Substitutions in a minibinder designed against a Chloroflexus PRC-barrel protein

The target is a PRC-barrel domain-containing protein from Chloroflexus, possibly a single domain of it.

Target sequence: MLFPLHAPVQCLTTVCGVVSGVMLDPPERRVAYVLVQQFGLLAPERMAPVTAISAVDEHQISLNVDEDDFAEYSAMSEPVELYRLADETPTPFEEHILRHNARVIAADGPVGRAGALLLAPDWTIEQIVLRHGHLWGARTIAIPIGHVASISEFTVTLSLDRRAVEALAGVGGEQ

Starting binder sequence: SMSRTELLELLSSLWTAYTDAENPDYEEEEEIGEEEKEERKEINAIIAAFNRAQMYSVAALLNA

In silico complex, binder last:
Amino acid sequence: MLFPLHAPVQCLTTVCGVVSGVMLDPPERRVAYVLVQQFGLLAPERMAPVTAISAVDEHQISLNVDEDDFAEYSAMSEPVELYRLADETPTPFEEHILRHNARVIAADGPVGRAGALLLAPDWTIEQIVLRHGHLWGARTIAIPIGHVASISEFTVTLSLDRRAVEALAGVGGEQ
Amino acid sequence: SMSRTELLELLSSLWTAYTDAENPDYEEEEEIGEEEKEERKEINAIIAAFNRAQMYSVAALLNA
Repeated sequence: MLFPLHAPVQCLTTVCGVVSGVMLDPPERRVAYVLVQQFGLLAPERMAPVTAISAVDEHQISLNVDEDDFAEYSAMSEPVELYRLADETPTPFEEHILRHNARVIAADGPVGRAGALLLAPDWTIEQIVLRHGHLWGARTIAIPIGHVASISEFTVTLSLDRRAVEALAGVGGEQ
Repeated sequence: SMSRTELLELLSSLWTAYTDAENPDYEEEEEIGEEEKEERKEINAIIAAFNRAQMYSVAALLNA
């Protein structure tokens, strides 16, 4: 499925935020949570589990929860305090975050930003779809996950060079 | 008046513009002097605040 990384998020009755990233289960690179930035000054980002997603289309992501239940999801700003309040040994963050504004960097320089993910039914990342700013050109470059050397919050590095990345557009973009 | 689809796309565009400014392209920064970088940073902060305020207005229209 094509998962847009900067789509508005619809709760049962209202648009409750915008996608600000995803949290991945290492080492499988499977999306476990969608990060949703709520509206408002100083509003938190919420960690919505992928089991809450009822629909995904090119314009929005729909959750199967109302706004009250959505507000009970953990906020990104609280993970350390939650562990301390629970009186448990803190678990290191072993989940990786991929932001929708992450730069995608080939072996010889940048090629774009993360615009969308192509996901398997089990939420495993199959491909990373590039964007250039807010340009949604007719040709799409999708990078198979096997060419991704690393994923960090603001940067995705590739084992391919720019020329090889451009060649992917010729193979996938013609259809 | 704007359709729901148009409002959703505007919201996404404003959000994208806001967040791209917080993770800028390093090549653009390398070609600009330090004084010009500081001026651009100030201008970008003003533009980002405007885009964020517009997002709230668009969300209010979607939820009206």

All structures and outcomes described here are computed, and none has been tested by experiment.

The first mutant, Y26W, scores about level with the starting design. Binder Y26, in the loop between the helices, rests against target R103, whereas tryptophan only grazes it. The larger ring brings no apparent benefit, and the starting design remains the parent sequence.

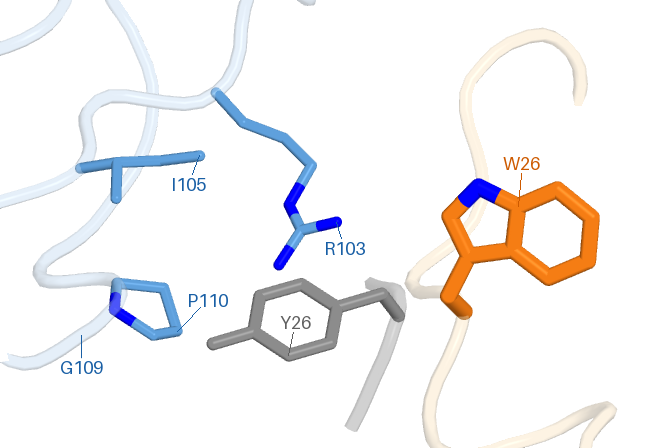
Y26W near target R103 and P110, with the old side chain in gray, the new one in orange and target residues in blue. In every panel, a dashed line is a polar contact in that particular model; the text follows the consensus of the predictions, so the two can differ.

Together, E9M, L11I and N63F are predicted to destabilize the complex severely. In the parent, E9 and L11 of binder helix 1 touch target H59 and target P8, V18 and F39, respectively, while N63 of helix 2 hydrogen-bonds to the target V15 backbone. Phenylalanine cannot make that bond, but the mutant has no reliable placement and no single substitution can be blamed.

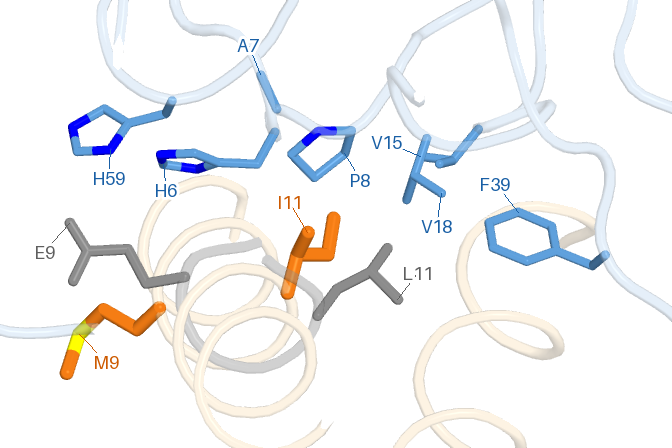
E9M and L11I, superimposed on the parent's pose, near target P8, V18, F39 and H59.

The mutant carrying D20K, P24A and L62I scores far below the parent sequence. Binder D20 forms salt bridges with target R113 and R131, P24 skims target R103 and R113, and L62 lies against target V15. Placing lysine beside arginines is a plausible cause, although the substitutions are not separated and the mutant's pose is uncertain.

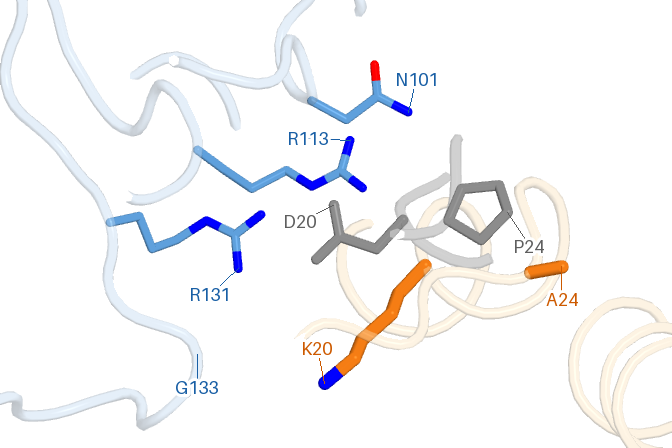
D20K and P24A with target N101, R113 and R131.

With E9D, D20E and A59V, the modelled interaction gets stronger. The shorter D9 hydrogen-bonds to target H59, which E9 only touched. E20 keeps the salt bridge to target R131, while binder D25 takes over the one to target R113. V59, like the alanine before it, contacts target F39. Binder L8 also reaches target H59, although hydrogen bonds from binder R4 to target Q60 and from binder T19 and N23 to target N101 are lost. The gain cannot be assigned to one substitution, and all three enter the parent sequence.

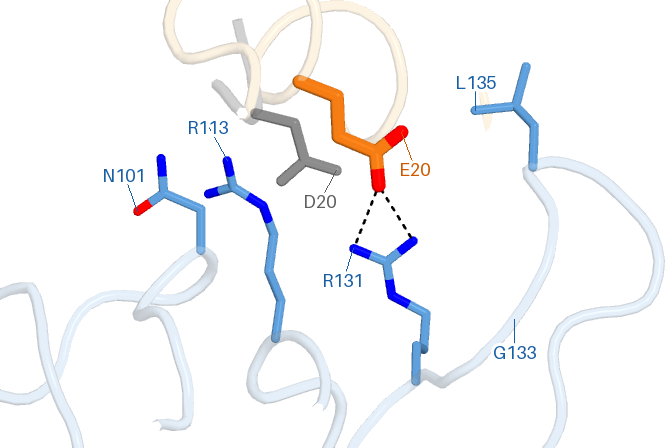
D20E with target N101, R113 and R131.

E20R weakens the modelled interaction. The salt bridge from binder helix 1 to target R131 disappears, and the new arginine sits close to target R113. Charge repulsion is the likely explanation, consistent with the earlier mutant containing D20K, and E20 is retained.

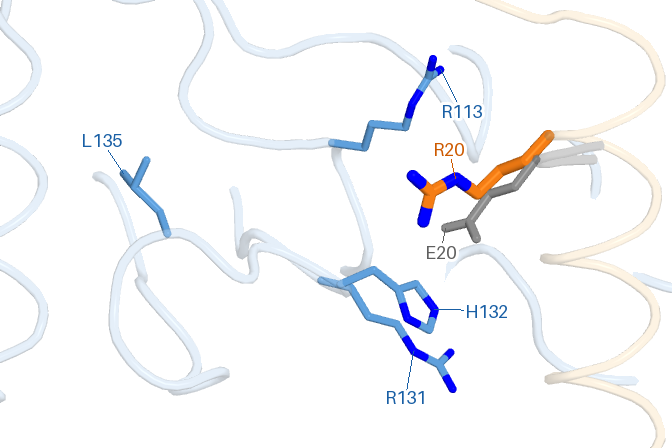
E20R with target R113 and R131.

F50Q is predicted to stabilize the complex. Neither residue at this position in binder helix 2 makes a persistent contact with the target, so the contacts do not explain the gain. The substitution is carried into the parent sequence.

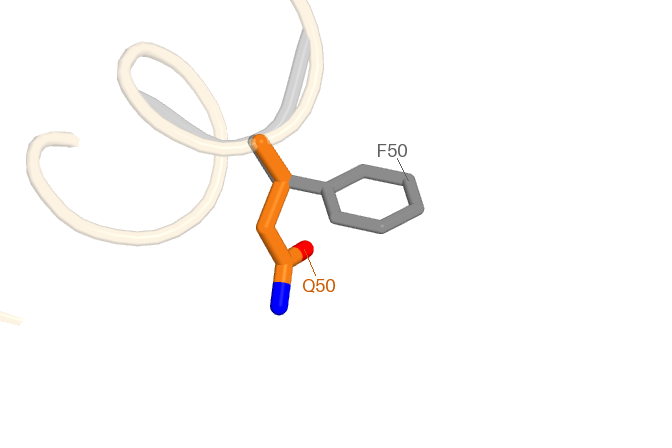
F50Q, with no target residue close enough to be drawn.

The R4L mutant scores far below this new parent. R4, near the start of binder helix 1, hydrogen-bonds to target Q10 and Q60 in the parent, whereas leucine makes no lasting contact. A long hydrogen-bond donor appears necessary to reach these glutamines and hold this end of the helix.

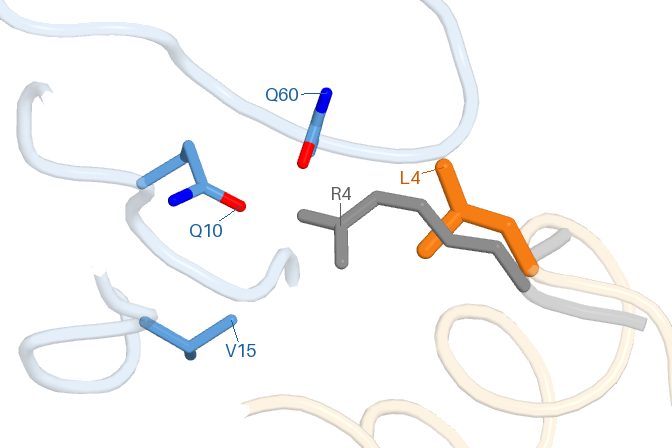
R4L with target Q10, V15 and Q60.

On introducing N63W, the modelled interaction gets much weaker. N63, at the end of binder helix 2, fits against target T14 and V15 and hydrogen-bonds to the V15 backbone. The mutant cannot be placed with confidence, but a bulky ring probably cannot reproduce the close fit of the small amide.

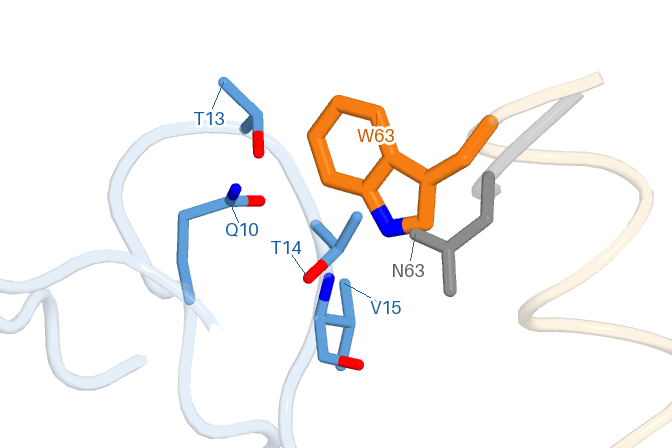
N63W with target Q10, T14 and V15.

W15F is predicted to destabilize the complex. W15, in binder helix 1, contacts target H6, V18, S20, Q37 and H100 and hydrogen-bonds to the target V19 backbone. Phenylalanine preserves most of this packing but loses H6 and, lacking the indole NH, the hydrogen bond. Binder E20 gains a bond to target N101, but binder T16, T19 and N23 lose contacts with target R131, N101 and R113, respectively. The site seems to reward both the size and the donor group of tryptophan.

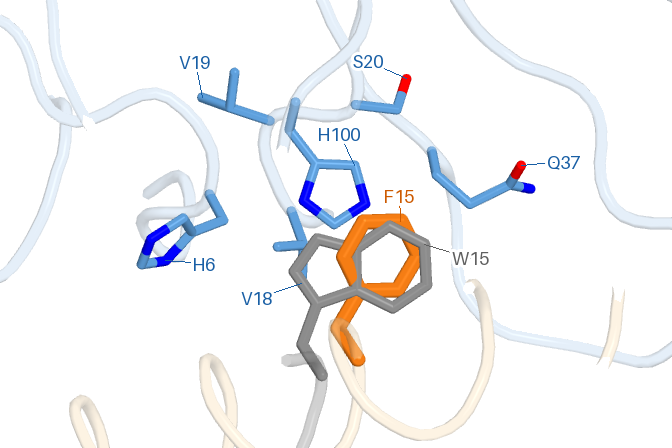
W15F with target H6, V18, V19, S20, Q37 and H100.

L11S also scores below the parent sequence. Binder L11 covers a hydrophobic patch formed by target P8, V18 and F39, while serine only brushes P8 and V18. Binder V59 picks up target V15, but binder W15 and M55 lose their contacts with target S20 and V18, respectively. A small polar side chain probably leaves the patch underfilled.

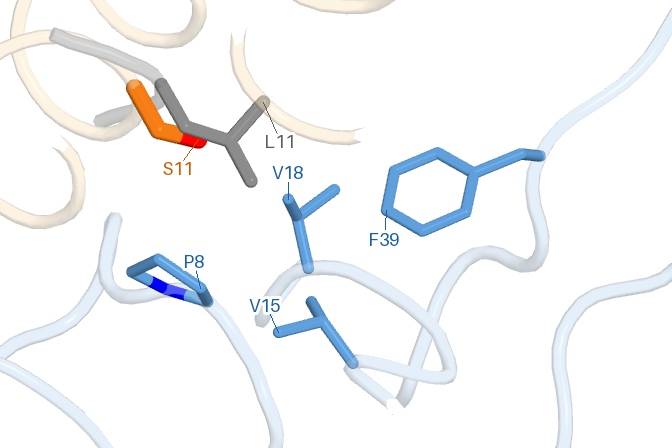
L11S with target P8, V15, V18 and F39.

E29H leaves the modelled interaction essentially unchanged. E29, in the binder loop, makes only a glancing contact with target P110, and histidine makes no consistent contact. The position appears peripheral, and the parent sequence is kept.

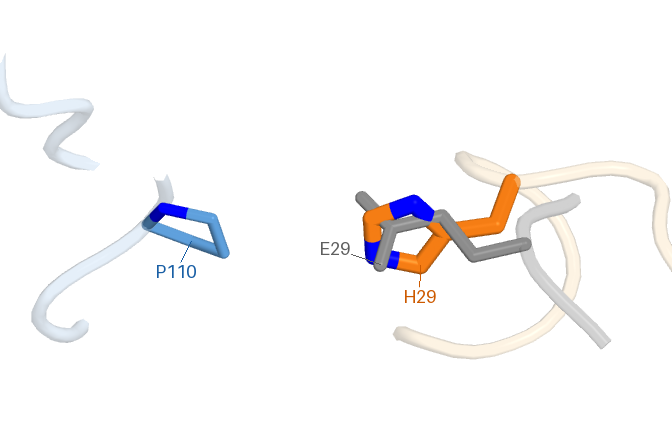
E29H with target P110.

The combination of N23Y, Y56K and N63P is predicted to destabilize the complex greatly. In the parent, binder N23 hydrogen-bonds to target R103 and, through its backbone, to target R113. Binder Y56 lies against target F39 and G40 and bonds to the target L41 backbone. The mutant removes these side chains along with the N63 amide, and proline may distort the end of helix 2. No dependable pose emerges, and the individual effects remain unresolved.

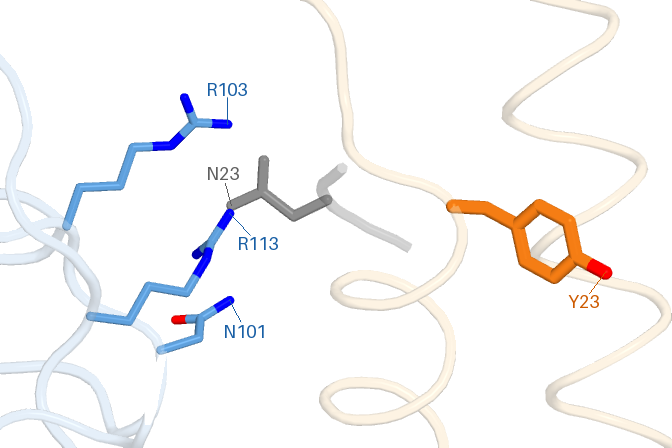
N23Y, superimposed on the parent's pose, near target N101, R103 and R113.

With L11G, the modelled interaction becomes far weaker. Glycine keeps none of the leucine's contacts with target P8, V18 and F39. Binder W15 also loses target S20, and binder T19 loses its hydrogen bond to target H100. The penalty exceeds that of serine, plausibly because the patch is left emptier and glycine favors a helix less.

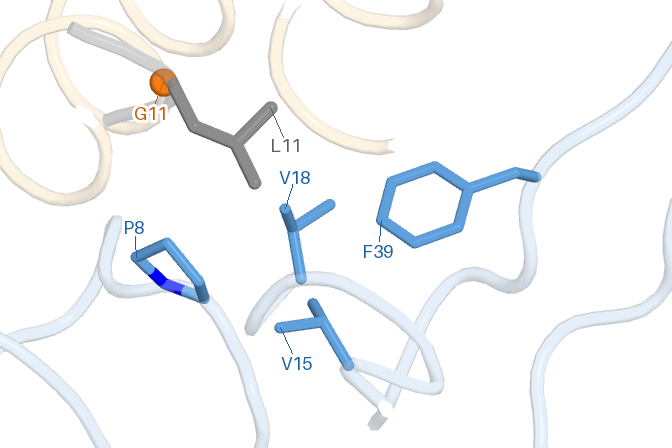
L11G with target P8, V15, V18 and F39.

A mutant combining D9Q, L11E and D25S scores far below the parent sequence. Binder D9 normally hydrogen-bonds to target H59, and binder D25 pairs with target R113. Serine cannot form that salt bridge, and E11 would bring a charge to the hydrophobic patch. The latter fits the other results at position 11, but the pose is unreliable and any of the substitutions could contribute.

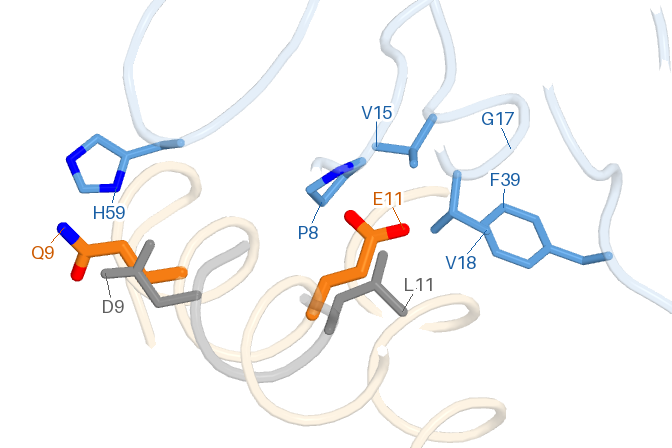
L11E and D9Q, superimposed on the parent's pose, near target P8, V18, F39 and H59.

S1G, T5E and V59L together weaken the modelled interaction. Binder position 1 makes no sustained contact either way, E5 touches target H59 as T5 did, and L59 adds target V15 to the existing contact with target F39. These contacts do not account for the decline, and the parent sequence stands.

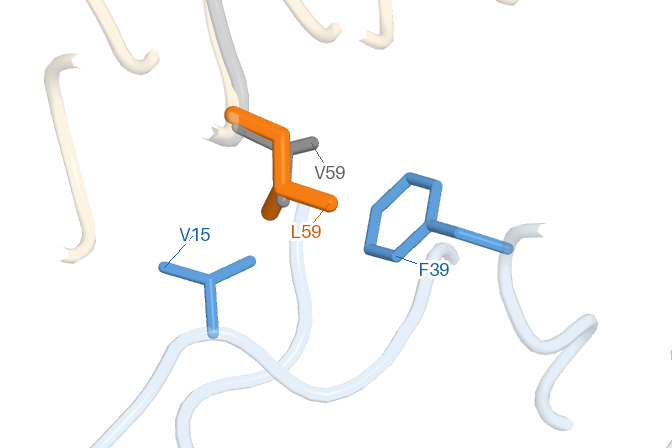
V59L with target V15 and F39.

S12V is predicted to destabilize the complex markedly. The S12 hydroxyl in binder helix 1 hydrogen-bonds to the target H6 backbone, whereas valine leans against target P8. Binder R52 gains a bond to the target G40 backbone, but binder L8 loses target H59 and Q60, and the salt bridge between binder D25 and target R113 breaks. The branched, nonpolar side chain probably both forfeits an anchor and shifts the helix.

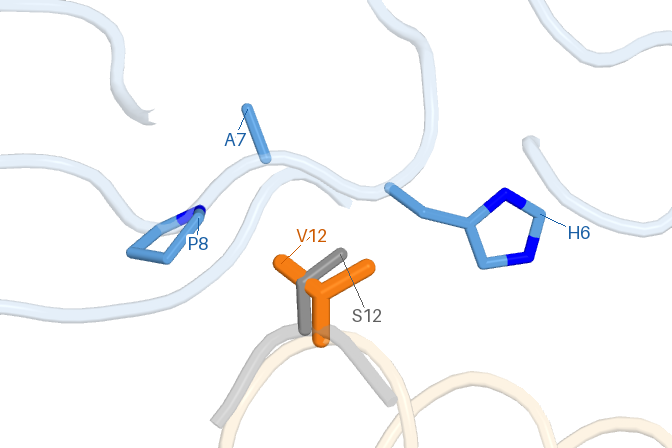
S12V with target H6, A7 and P8.

The best design overall is the parent sequence carrying E9D, D20E, F50Q and A59V. It scores far above the starting design, and its interface is predicted with confidence.

Final binder sequence: SMSRTELLDLLSSLWTAYTEAENPDYEEEEEIGEEEKEERKEINAIIAAQNRAQMYSVVALLNA

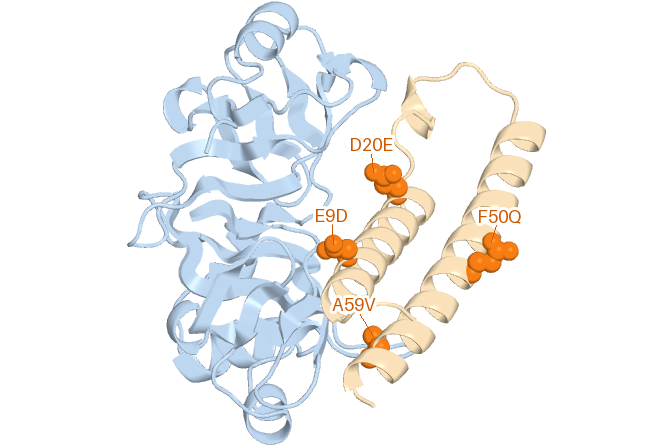
The final complex, with the target in pale blue, the binder in pale orange and side chains that differ from the start as orange spheres.

Against this target, the predictions favor a helix that combines hydrophobic packing with well-placed hydrogen bonds. Single substitutions support a long donor at binder position 4 for target Q10 and Q60, leucine at 11 for target P8, V18 and F39, a small hydroxyl at 12 for the target H6 backbone, and tryptophan at 15 for the site around target V18 and V19. They also support an acid at binder position 20, facing target R131, and a small amide at 63 for the target V15 backbone.

Binder D9 at target H59, N23 and D25 at target R103 and R113, and Y56, V59 and L62 along target F39 and V15 extend the interface, although these positions are tested only in combination. Binder positions 26 and 29 tolerate the substitutions tried, and glutamine is preferred to phenylalanine at 50 for reasons the contacts leave open. The predictions disfavor positive charge beside the target's R113 and R131, small or polar residues at binder position 11, a smaller ring at 15, a bulky ring at 63, and nonpolar replacements for the hydrogen-bonding side chains at 4 and 12.